# Fitting a minibinder to a Treponema carbohydrate kinase

The target was a PfkB-family carbohydrate kinase from Treponema, possibly a single domain of the full protein. The site lay mostly on helices and loops near its C-terminus, and the binder was an 86-residue, three-helix design. All structures and outcomes here were computed, so experiments could tell a different story.

Target sequence: MKFICFGEILFDIFKDSARIGGAPLNVAAHFQKLGATGTIVSAVGDDELGRSALDTVKKFGIGSEHIHISEFPTGKAEVFLVDGIADYAFNEPCAWDDIKISDELKGPFDVLCYGTLAQRSEQNRKALCRIWDSIDVPVRFFDVNIRKNFYSKEIIDQGLLHATVLKMNDDEIPVIANAADIGKKNFDETIAELFHRYPLDIILVTLGKKGSVCCTKDGKIFRQNCKDITVVDTVGAGDSLSAGFLYMMLKGAPLQQALAFGSTLADYVCAHQGAIPEYDKELLNKFHYVQDKEGTF

Starting binder: RRRRRFRRGGDDEEEIREELEELREELEELIEAYENGTFTAADREEIEEIIRELFEIAEELAEEDEVLEEVNDIFVQAAFAKIVFR

A model of the two together, with the target as the first chain:
């Protein structure tokens, strides 16, 4: 399996510490840990954070040939207090607003992953359009992953027009429906309208502690509950679900197994510090013999 | 290798549960082999076969069947074993 992830590489700044992040990087890193190979299309600054990001990308084995070194500083998500309430800001402009694609970026790839945040830059929207139009990639995964107000109706509509797999959470459904000019409808009707209007094959909906749902174009719905775990850090859990689901789907797993695998990986990630924890034997401790599970369905 | 089953009837769930228990036991032995340092390339290939058999069982089940959760649990463990052991 060969992947291409497009978008931001950034650092989450907490007081005096910096932690690497960005949904495209997290997905790419999990793909590599699962045994996939691929590249990230992004940009970092010519600065210490940018060099640290490149070292991290290399450490995960992610292809870095398409990471532009920008004159803008490496992207940051800084946490600050407003009247004792935490808020955050992205620096603007920053390096991942300045993504550049060379003619040497060529397919085929098995999967493209993209979101909305990096599309706040018109240059990046044009770069992504070139990927959509010119790169042979049959699975196009759009994780809306809305951050603040860094989206528009046009960004969402264009993302949907090029997607085969959509991922959104339940809070994002009204935003997606509004961008698609879908009137007030219930969940099932909204999902059906999205399949009707866009070339989607699969819609993933995450529901927080209520688990996740995989909807297919032919009307099937697969549900997966979360395991009861002690949450340590939710950062990157959704990205790990994305990587696990896509990896297993592309390996030919039935969609219910792909969803179960991605959900279990996300539960593991939630139980550990950071977005990209080491995979260890603790993943195997979730195997259990059939104890009487009657009534659990 | 196990002979593929072709049947439909009221007894199908019980036979499937017996097959799942056999697959679970095989997987446990493979995990033990890894933990004991006796895991081989043949053992890795056996995990692949368990995964394939779980795909076949899942295709035969009704979507509402409670047995499907057990299939998914064994599958997830086998898939992670394949990744962690290699």
């Amino acid at each position: 399996m060969k992947f291409i992830c497009f978008g931001e590489i950034l650092f989450d700044i907490f007081k005096d510490s910096a932690r690497i992040g960005g949904a495209p990087l997290n997905v790419a890193a999990h793909f590599q840990k699962l045994g996939a190979t691929g590249t990230i299309v992004s940009a970092v600054g010519d600065d210490e954070l940018g060099r640290s990001a490149l070292d991290t990308v290399k450490k995960f084995g992610i292809g870095s040939e398409h990471i532009h070194i920008s004159e803008f500083p490496t992207g940051k998500a800084e946490v600050f207090l407003v009247d004792g309430i935490a808020d955050y800001a992205f620096n603007e402009p920053c390096a991942w607003d300045d993504i550049k694609i060379s003619d040497e970026l060529k397919g085929p790839f098995d999967v493209l992953c993209y979101g909305t945040l990096a599309q706040r830059s018109e240059q990046n929207r044009k770069a992504l359009c070139r990927i959509w139009d010119s790169i042979d990639v049959p699975v196009r995964f759009f994780d809306v992953n809305i951050r603040k107000n860094f989206y528009s109706k046009e960004i969402i509509d264009q993302g949907l027009l090029h997607a085969t797999v959509l991922k959104m959470n339940d809070d994002e459904i009204p935003v997606i429906a509004n961008a698609a000019d879908i009137g007030k409808k219930n969940f099932d009707e909204t999902i059906a309208e999205l399949f009707h209007r866009y070339p989607l094959d699969i819609i993933l909906v995450t529901l927080g502690k209520k688990g996740s749902v995989c909807c297919t174009k032919d009307g099937k719905i697969f549900r997966q509950n979360c395991k009861d775990i002690t949450v340590v850090d939710t950062v990157g859990a959704g990205d790990s679900l994305s990587a696990g689901f896509l990896y297993m789907m592309l390996k030919g797993a039935p969609l219910q197994q792909a969803l179960a695998f991605g959900s279990t990986l996300a539960d593991y990630v939630c139980a550990h510090q950071g977005a990209i924890p080491e995979y260890d034997k603790e993943l195997l401790n979730k195997f259990h013999y059939v104890q009487d599970k009657e009534g659990t369905f | 290798r196990r002979r593929r089953r072709f049947r439909r009837g009221g007894d199908d769930e019980e036979e499937i549960r017996e097959e799942l228990e056999e697959l679970r036991e095989e997987l446990e032995e493979l995990i033990e082999a890894y933990e004991n340092g006796t895991f081989t390339a043949a053992d890795r290939e056996e995990i692949e076969e368990i995964i394939r058999e779980l795909f076949e069982i899942a295709e035969e089940l009704a979507e509402e069947d409670e047995v499907l959760e057990e299939v998914n649990d064994i599958f997830v463990q086998a898939a992670f074993a394949k990744i962690v052991f290699r």

Residues numbered above 200 belong to the target, and lower numbers belong to the binder unless stated otherwise. The binder initially met the site mainly through helix 3, while Phe55 on helix 2 rested against Ala253 and Pro254. Each variant was compared with the parent sequence, the best design up to that point.

## Helix 3 and the surface around Phe261 and Leu284

The first variant, p.Leu68Thr with p.Phe80Asn, was predicted to destabilize the complex greatly. Loop residue Leu68 had no lasting contact, but Phe80 had nestled among Phe261, Thr264, Leu265 and Leu283. The model could no longer place the binder reliably. A small amide probably made a poor substitute for a ring in such nonpolar surroundings, although the substitutions were not tested separately.

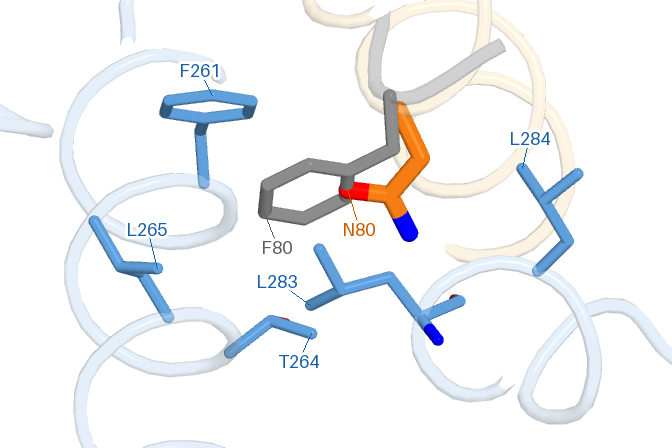
The p.Phe80Asn substitution is overlaid on the parent pose near Phe261, Thr264, Leu265 and Leu283, with the old side chain gray, the new one orange and target residues blue. These views use one predicted model apiece and draw its polar contacts as dashes; some don't hold up in repeat predictions, and the text doesn't count them.

Combining p.Arg24Phe and p.Gln77Leu gave a better predicted binder. On helix 1, Arg24 had touched Phe287, whereas Phe24 met Tyr289 and Phe297. Gln77 had touched Phe287 and hydrogen-bonded to the Leu284 backbone, whereas Leu77 lay against Leu284. Helix 2 also gained contacts, Phe55 with Gly252 and Ala58 with Pro254. Nonpolar packing may have outweighed the lost hydrogen bond, and both substitutions entered the parent sequence.

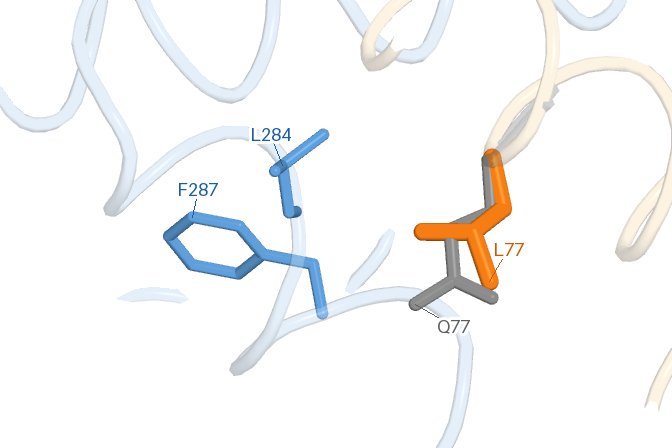
The p.Gln77Leu substitution is shown beside Leu284 and Phe287.

With p.Leu77Met, p.Ala81Arg and p.Val84Phe, binding was far less likely, by the model. Leu77 had contacted Leu284, Ala81 had grazed it, and Val84 had sat against Asp280 and Leu283. No dependable pose emerged. The much larger arginine and phenylalanine may have crowded this face of helix 3.

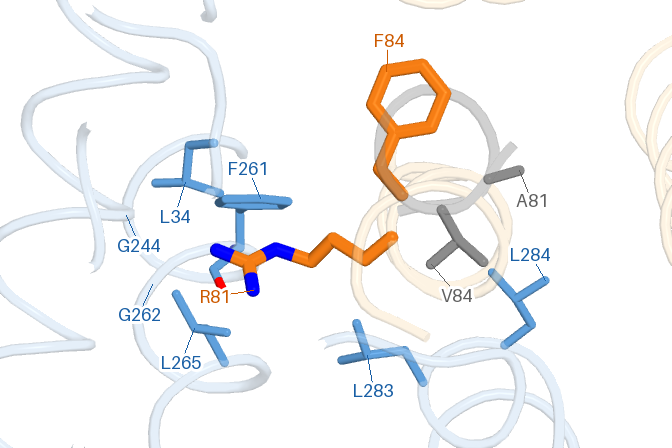
The p.Val84Phe and p.Ala81Arg substitutions are laid onto the parent pose near Phe261, Leu265, Leu283 and Leu284.

## The start of helix 3 and its neighbors

The pair p.Asn72His and p.Phe75Asn was predicted to be very harmful. Asn72 had hydrogen-bonded to Gln257 and touched Ala260, while Phe75 covered Met248 and Gln257. The binder's placement became uncertain, perhaps because the variant disturbed a polar anchor and removed a neighboring ring at once.

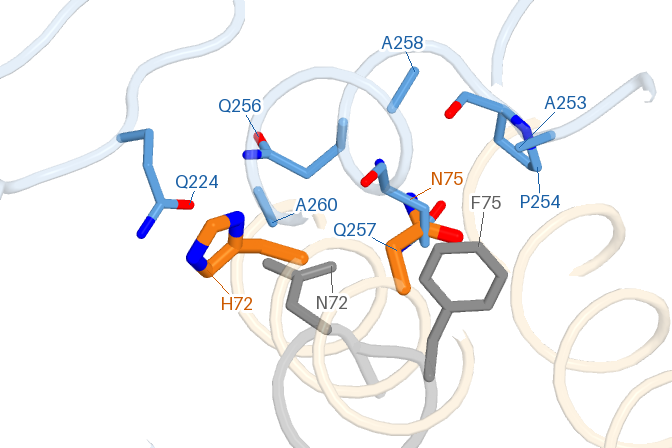
The p.Phe75Asn and p.Asn72His substitutions are superimposed on the parent pose near Ala253, Gln257 and Ala260.

A variant carrying p.Asp65Asn, p.Asp73Glu and p.Ala79Ser was expected to be a much weaker binder. Loop position 65 stayed clear of the target. Asp73 had skimmed His288, the longer Glu73 reached Tyr289, and Ser79 kept alanine's contact with Phe261. Despite gains elsewhere, Phe55 lost Gly252, Ala253 and Pro254. That loss, or a hydroxyl placed against an aromatic ring, may have been costly.

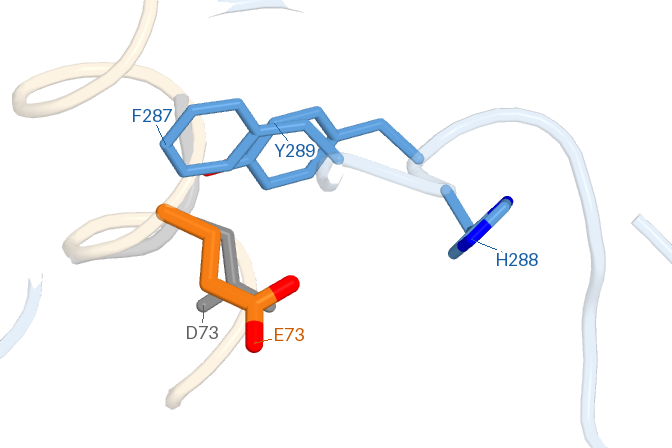
The p.Asp73Glu substitution appears with Phe287, His288 and Tyr289.

Together, p.Glu70Asp, p.Asn72Tyr and p.Arg86Phe made a far poorer predicted binder. Glu70 had lain against Phe297, Asn72 had bonded to Gln257, and terminal Arg86 had hydrogen-bonded to the backbone of the target's Lys33. The model found no convincing arrangement. Phenylalanine's side chain cannot donate a hydrogen bond, and tyrosine may have been too long to replace Asn72.

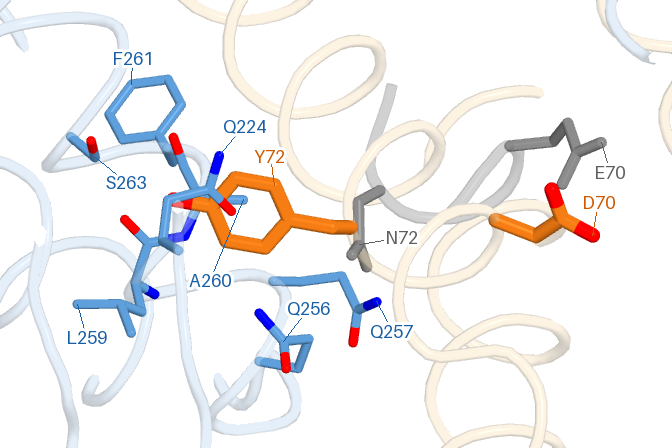
The p.Asn72Tyr and p.Glu70Asp substitutions are mapped onto the parent pose, with Gln256, Gln257 and Ala260 drawn.

## Along helix 3 to the binder's C-terminus

Introducing p.Leu77Gln and p.Arg86Gln was predicted to destabilize the complex severely. Gln77 kept leucine's contact with Leu284 and added Phe287, but without its original backbone hydrogen bond. Gln86 merely brushed the target's Lys33, losing arginine's bond there. The binder moved, and helix 2 let go of Gly252 and Pro254. Either substitution could have been responsible.

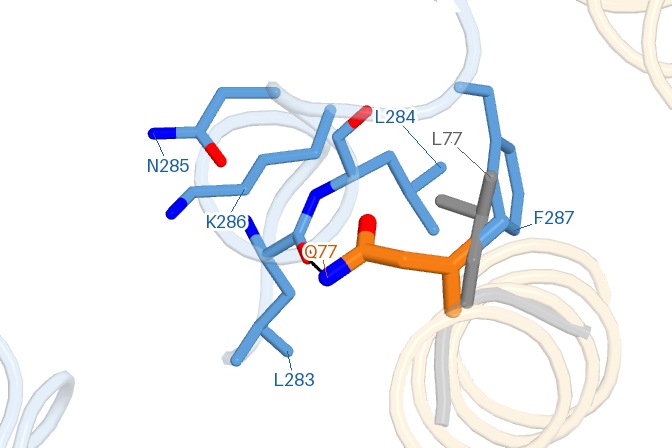
The p.Leu77Gln substitution is shown near Leu283, Leu284 and Phe287.

The model judged a variant with p.Leu68Asp and p.Val76Phe much less likely to bind. Leu68 lay outside the interface, but Val76 had fitted against Ala260, Phe261, Thr264 and His288. No reliable complex was obtained. A ring may have overfilled valine's space, though the new loop charge could also have mattered.

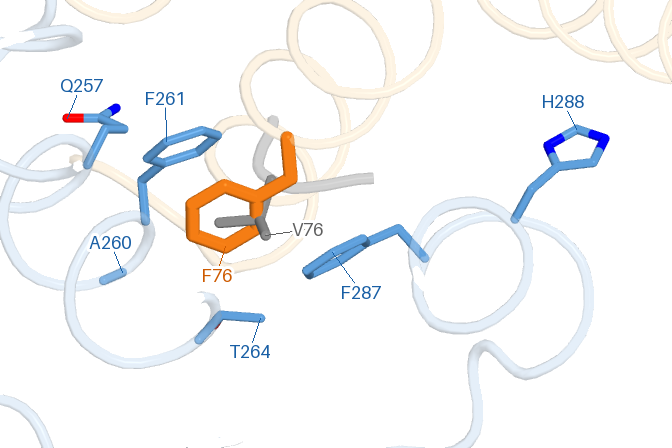
The p.Val76Phe substitution is seen among Ala260, Phe261, Thr264 and His288.

Pairing p.Ala33Lys with p.Val76Ser was also predicted to be very harmful. Ala33, on helix 1, had made no persistent contact, while serine removed the branched hydrocarbon that Val76 presented to Ala260 and Phe261. The pose was again unresolved. Taken with the phenylalanine variant, this suggested that position 76 needed a compact nonpolar side chain.

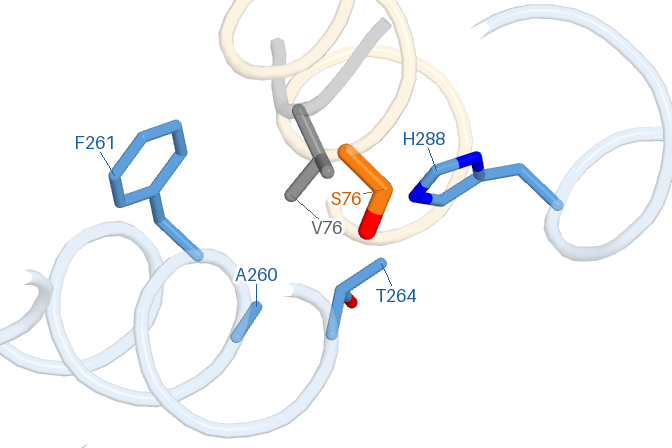
The p.Val76Ser substitution is overlaid on the parent pose beside Ala260, Phe261, Thr264 and His288.

## Helix 1 and the two ends of helix 3

A much weaker binder was expected from p.Arg17Phe with p.Asn72Asp. Phe17 settled against Phe297, which arginine had only grazed. Asp72, however, lost the hydrogen bond and only skirted Gln256, Gln257 and Ala260, while Phe55 left its patch. Aspartate matches asparagine in size but adds a charge and lacks its hydrogen-bond donor, which might explain the looser fit.

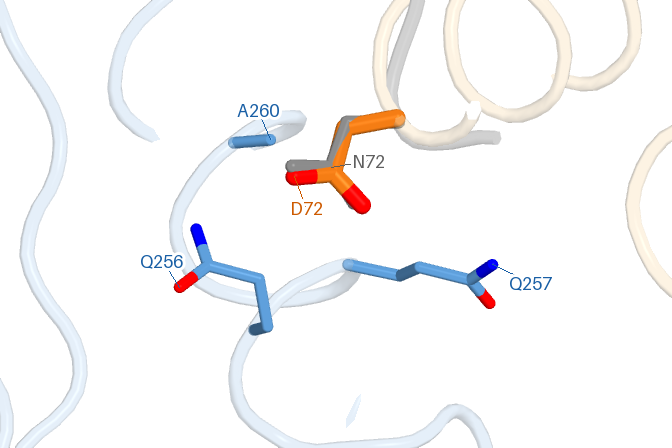
The p.Asn72Asp substitution is shown facing Gln256, Gln257 and Ala260.

The combination of p.Leu20Val, p.Ala33Lys and p.Val84Ile was predicted to stabilize the complex. Val20 reached Phe297, where Leu20 had had no regular partner, and the binder's Lys33 remained off the interface. Ile84 kept Leu283 and exchanged Asp280 for Leu284, plausibly a better match for a hydrocarbon side chain. Nearby, Phe75 gained Ala253, Ala79 gained Met248, and Ile83 gained the target's Leu34.

All three substitutions joined the parent sequence, with no way to divide the credit. Since lysine was tolerated at position 33 here, p.Val76Ser became the likelier cause of the earlier setback.

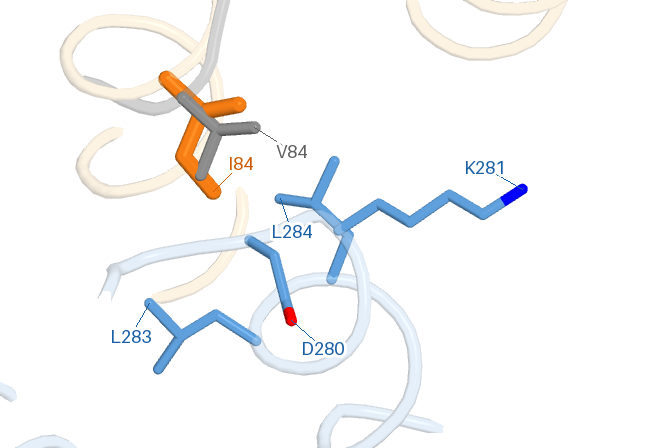
The p.Val84Ile substitution appears alongside Asp280, Lys281, Leu283 and Leu284.

Next, p.Glu70Asp with p.Asn72Asp yielded a far poorer predicted binder. The shorter Asp70 lost Phe297, and Asp72 touched Ala260 without bonding to Gln257. Glu35 formed a salt bridge with Lys281, but Phe55 again came away. Every replacement of Asn72 had fared badly, though always alongside other substitutions.

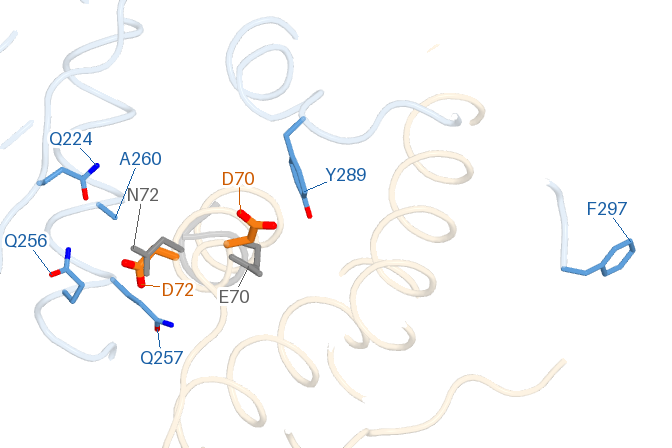
The p.Asn72Asp and p.Glu70Asp substitutions are shown with Gln257, Ala260, Tyr289 and Phe297.

## Helix 1 and the target's C-terminal tail

The variant with p.Glu21Arg and p.Val71Ala was less likely to bind, by the model. Glu21 had rested on Phe297, whereas Arg21 only brushed Gln291. Position 71 stayed in marginal contact with Gln257. The Glu35 salt bridge to Lys281 appeared while Phe55 lost its patch, an apparently unfavorable trade.

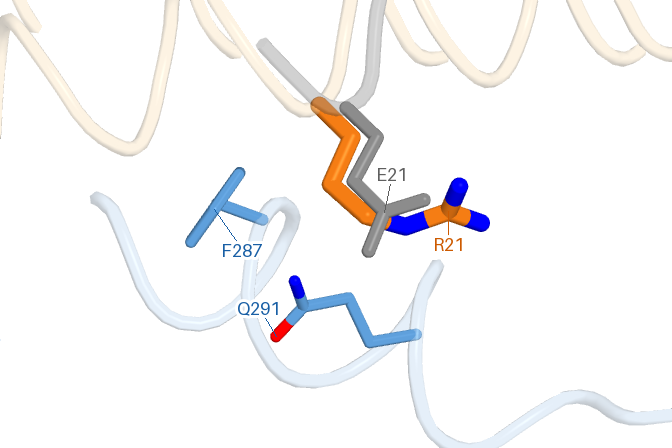
The p.Glu21Arg substitution is shown near Phe287 and Gln291, with the parent binder laid onto the new pose.

Together, p.Gly10Glu, p.Ile31Ala and p.Leu54Met were predicted to be strongly harmful. None of the original residues had touched the target consistently, and only Met54 did afterward, through a backbone hydrogen bond to Gln257. The binder repositioned, Glu35 paired with Lys281, and Glu21 lost Phe297. These contacts did not readily explain so large a decline.

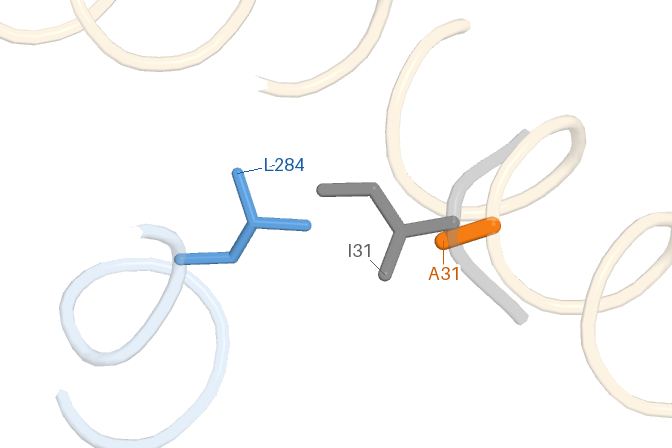
The p.Ile31Ala substitution is shown with Leu284.

Joining p.Glu21Arg to p.Ile31Ala was expected to give a much weaker binder. Arg21 lay against Lys293 in place of Phe297, and Ala31 acquired a contact with Lys281. Helix 1 gained other contacts too, but Phe55 lost Gly252, Ala253 and Pro254. Bringing like charges together or trimming the isoleucine may have disturbed how the helices sat.

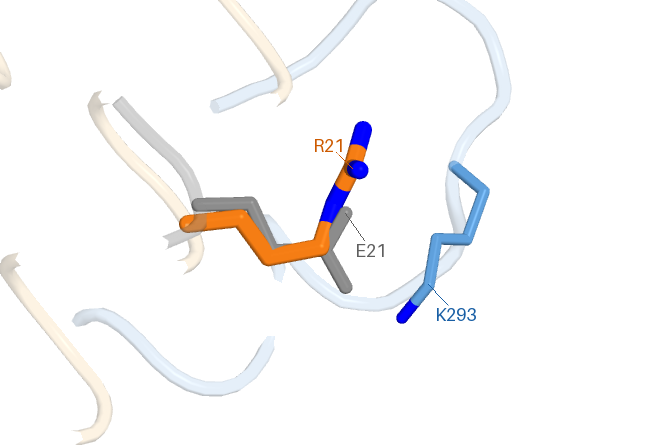
The p.Glu21Arg substitution appears beside Lys293, with the parent binder superimposed on the new pose.

## The whole interface

The best design carried p.Leu20Val, p.Arg24Phe, p.Ala33Lys, p.Gln77Leu and p.Val84Ile. It was a far better predicted binder than the starting design, with a confidently modelled interface.

Final binder: RRRRRFRRGGDDEEEIREEVEELFEELEELIEKYENGTFTAADREEIEEIIRELFEIAEELAEEDEVLEEVNDIFVLAAFAKIIFR

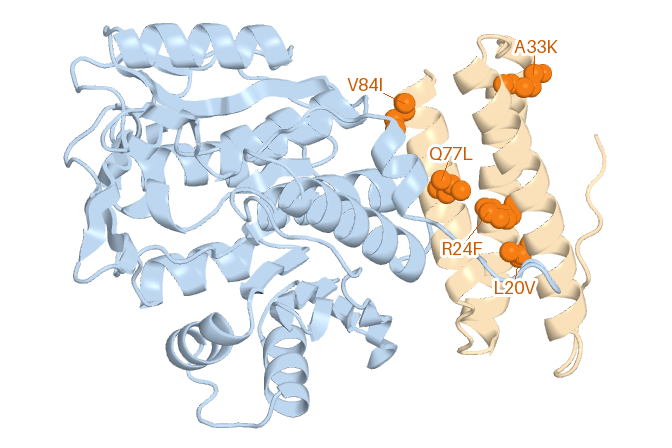
The final complex is shown with the target pale blue, the binder pale orange and the substituted side chains as orange spheres.

The predictions favored a nonpolar face on helix 3, with rings at positions 75 and 80, compact residues at 76 and 79, and branched aliphatic residues at 77, 83 and 84. These covered Met248, Phe261, Leu265, Leu283 and Leu284. Around them, Asn72 bonded to Gln257, Asp73 paired with Lys227, and Arg86 reached the backbone of the target's Lys33. Val20, Glu21 and Glu70 met Phe297, while Phe55 held the stretch from Gly252 to Pro254.

Because substitutions always came in groups, the advice for any one position remains an inference. The predictions argued against polar residues on the nonpolar face, bulky ones at 76, 81 or 84, and replacing Asn72 or Arg86. They also disfavored variants that gained helix 1 contacts while giving up Phe55's hold on the target.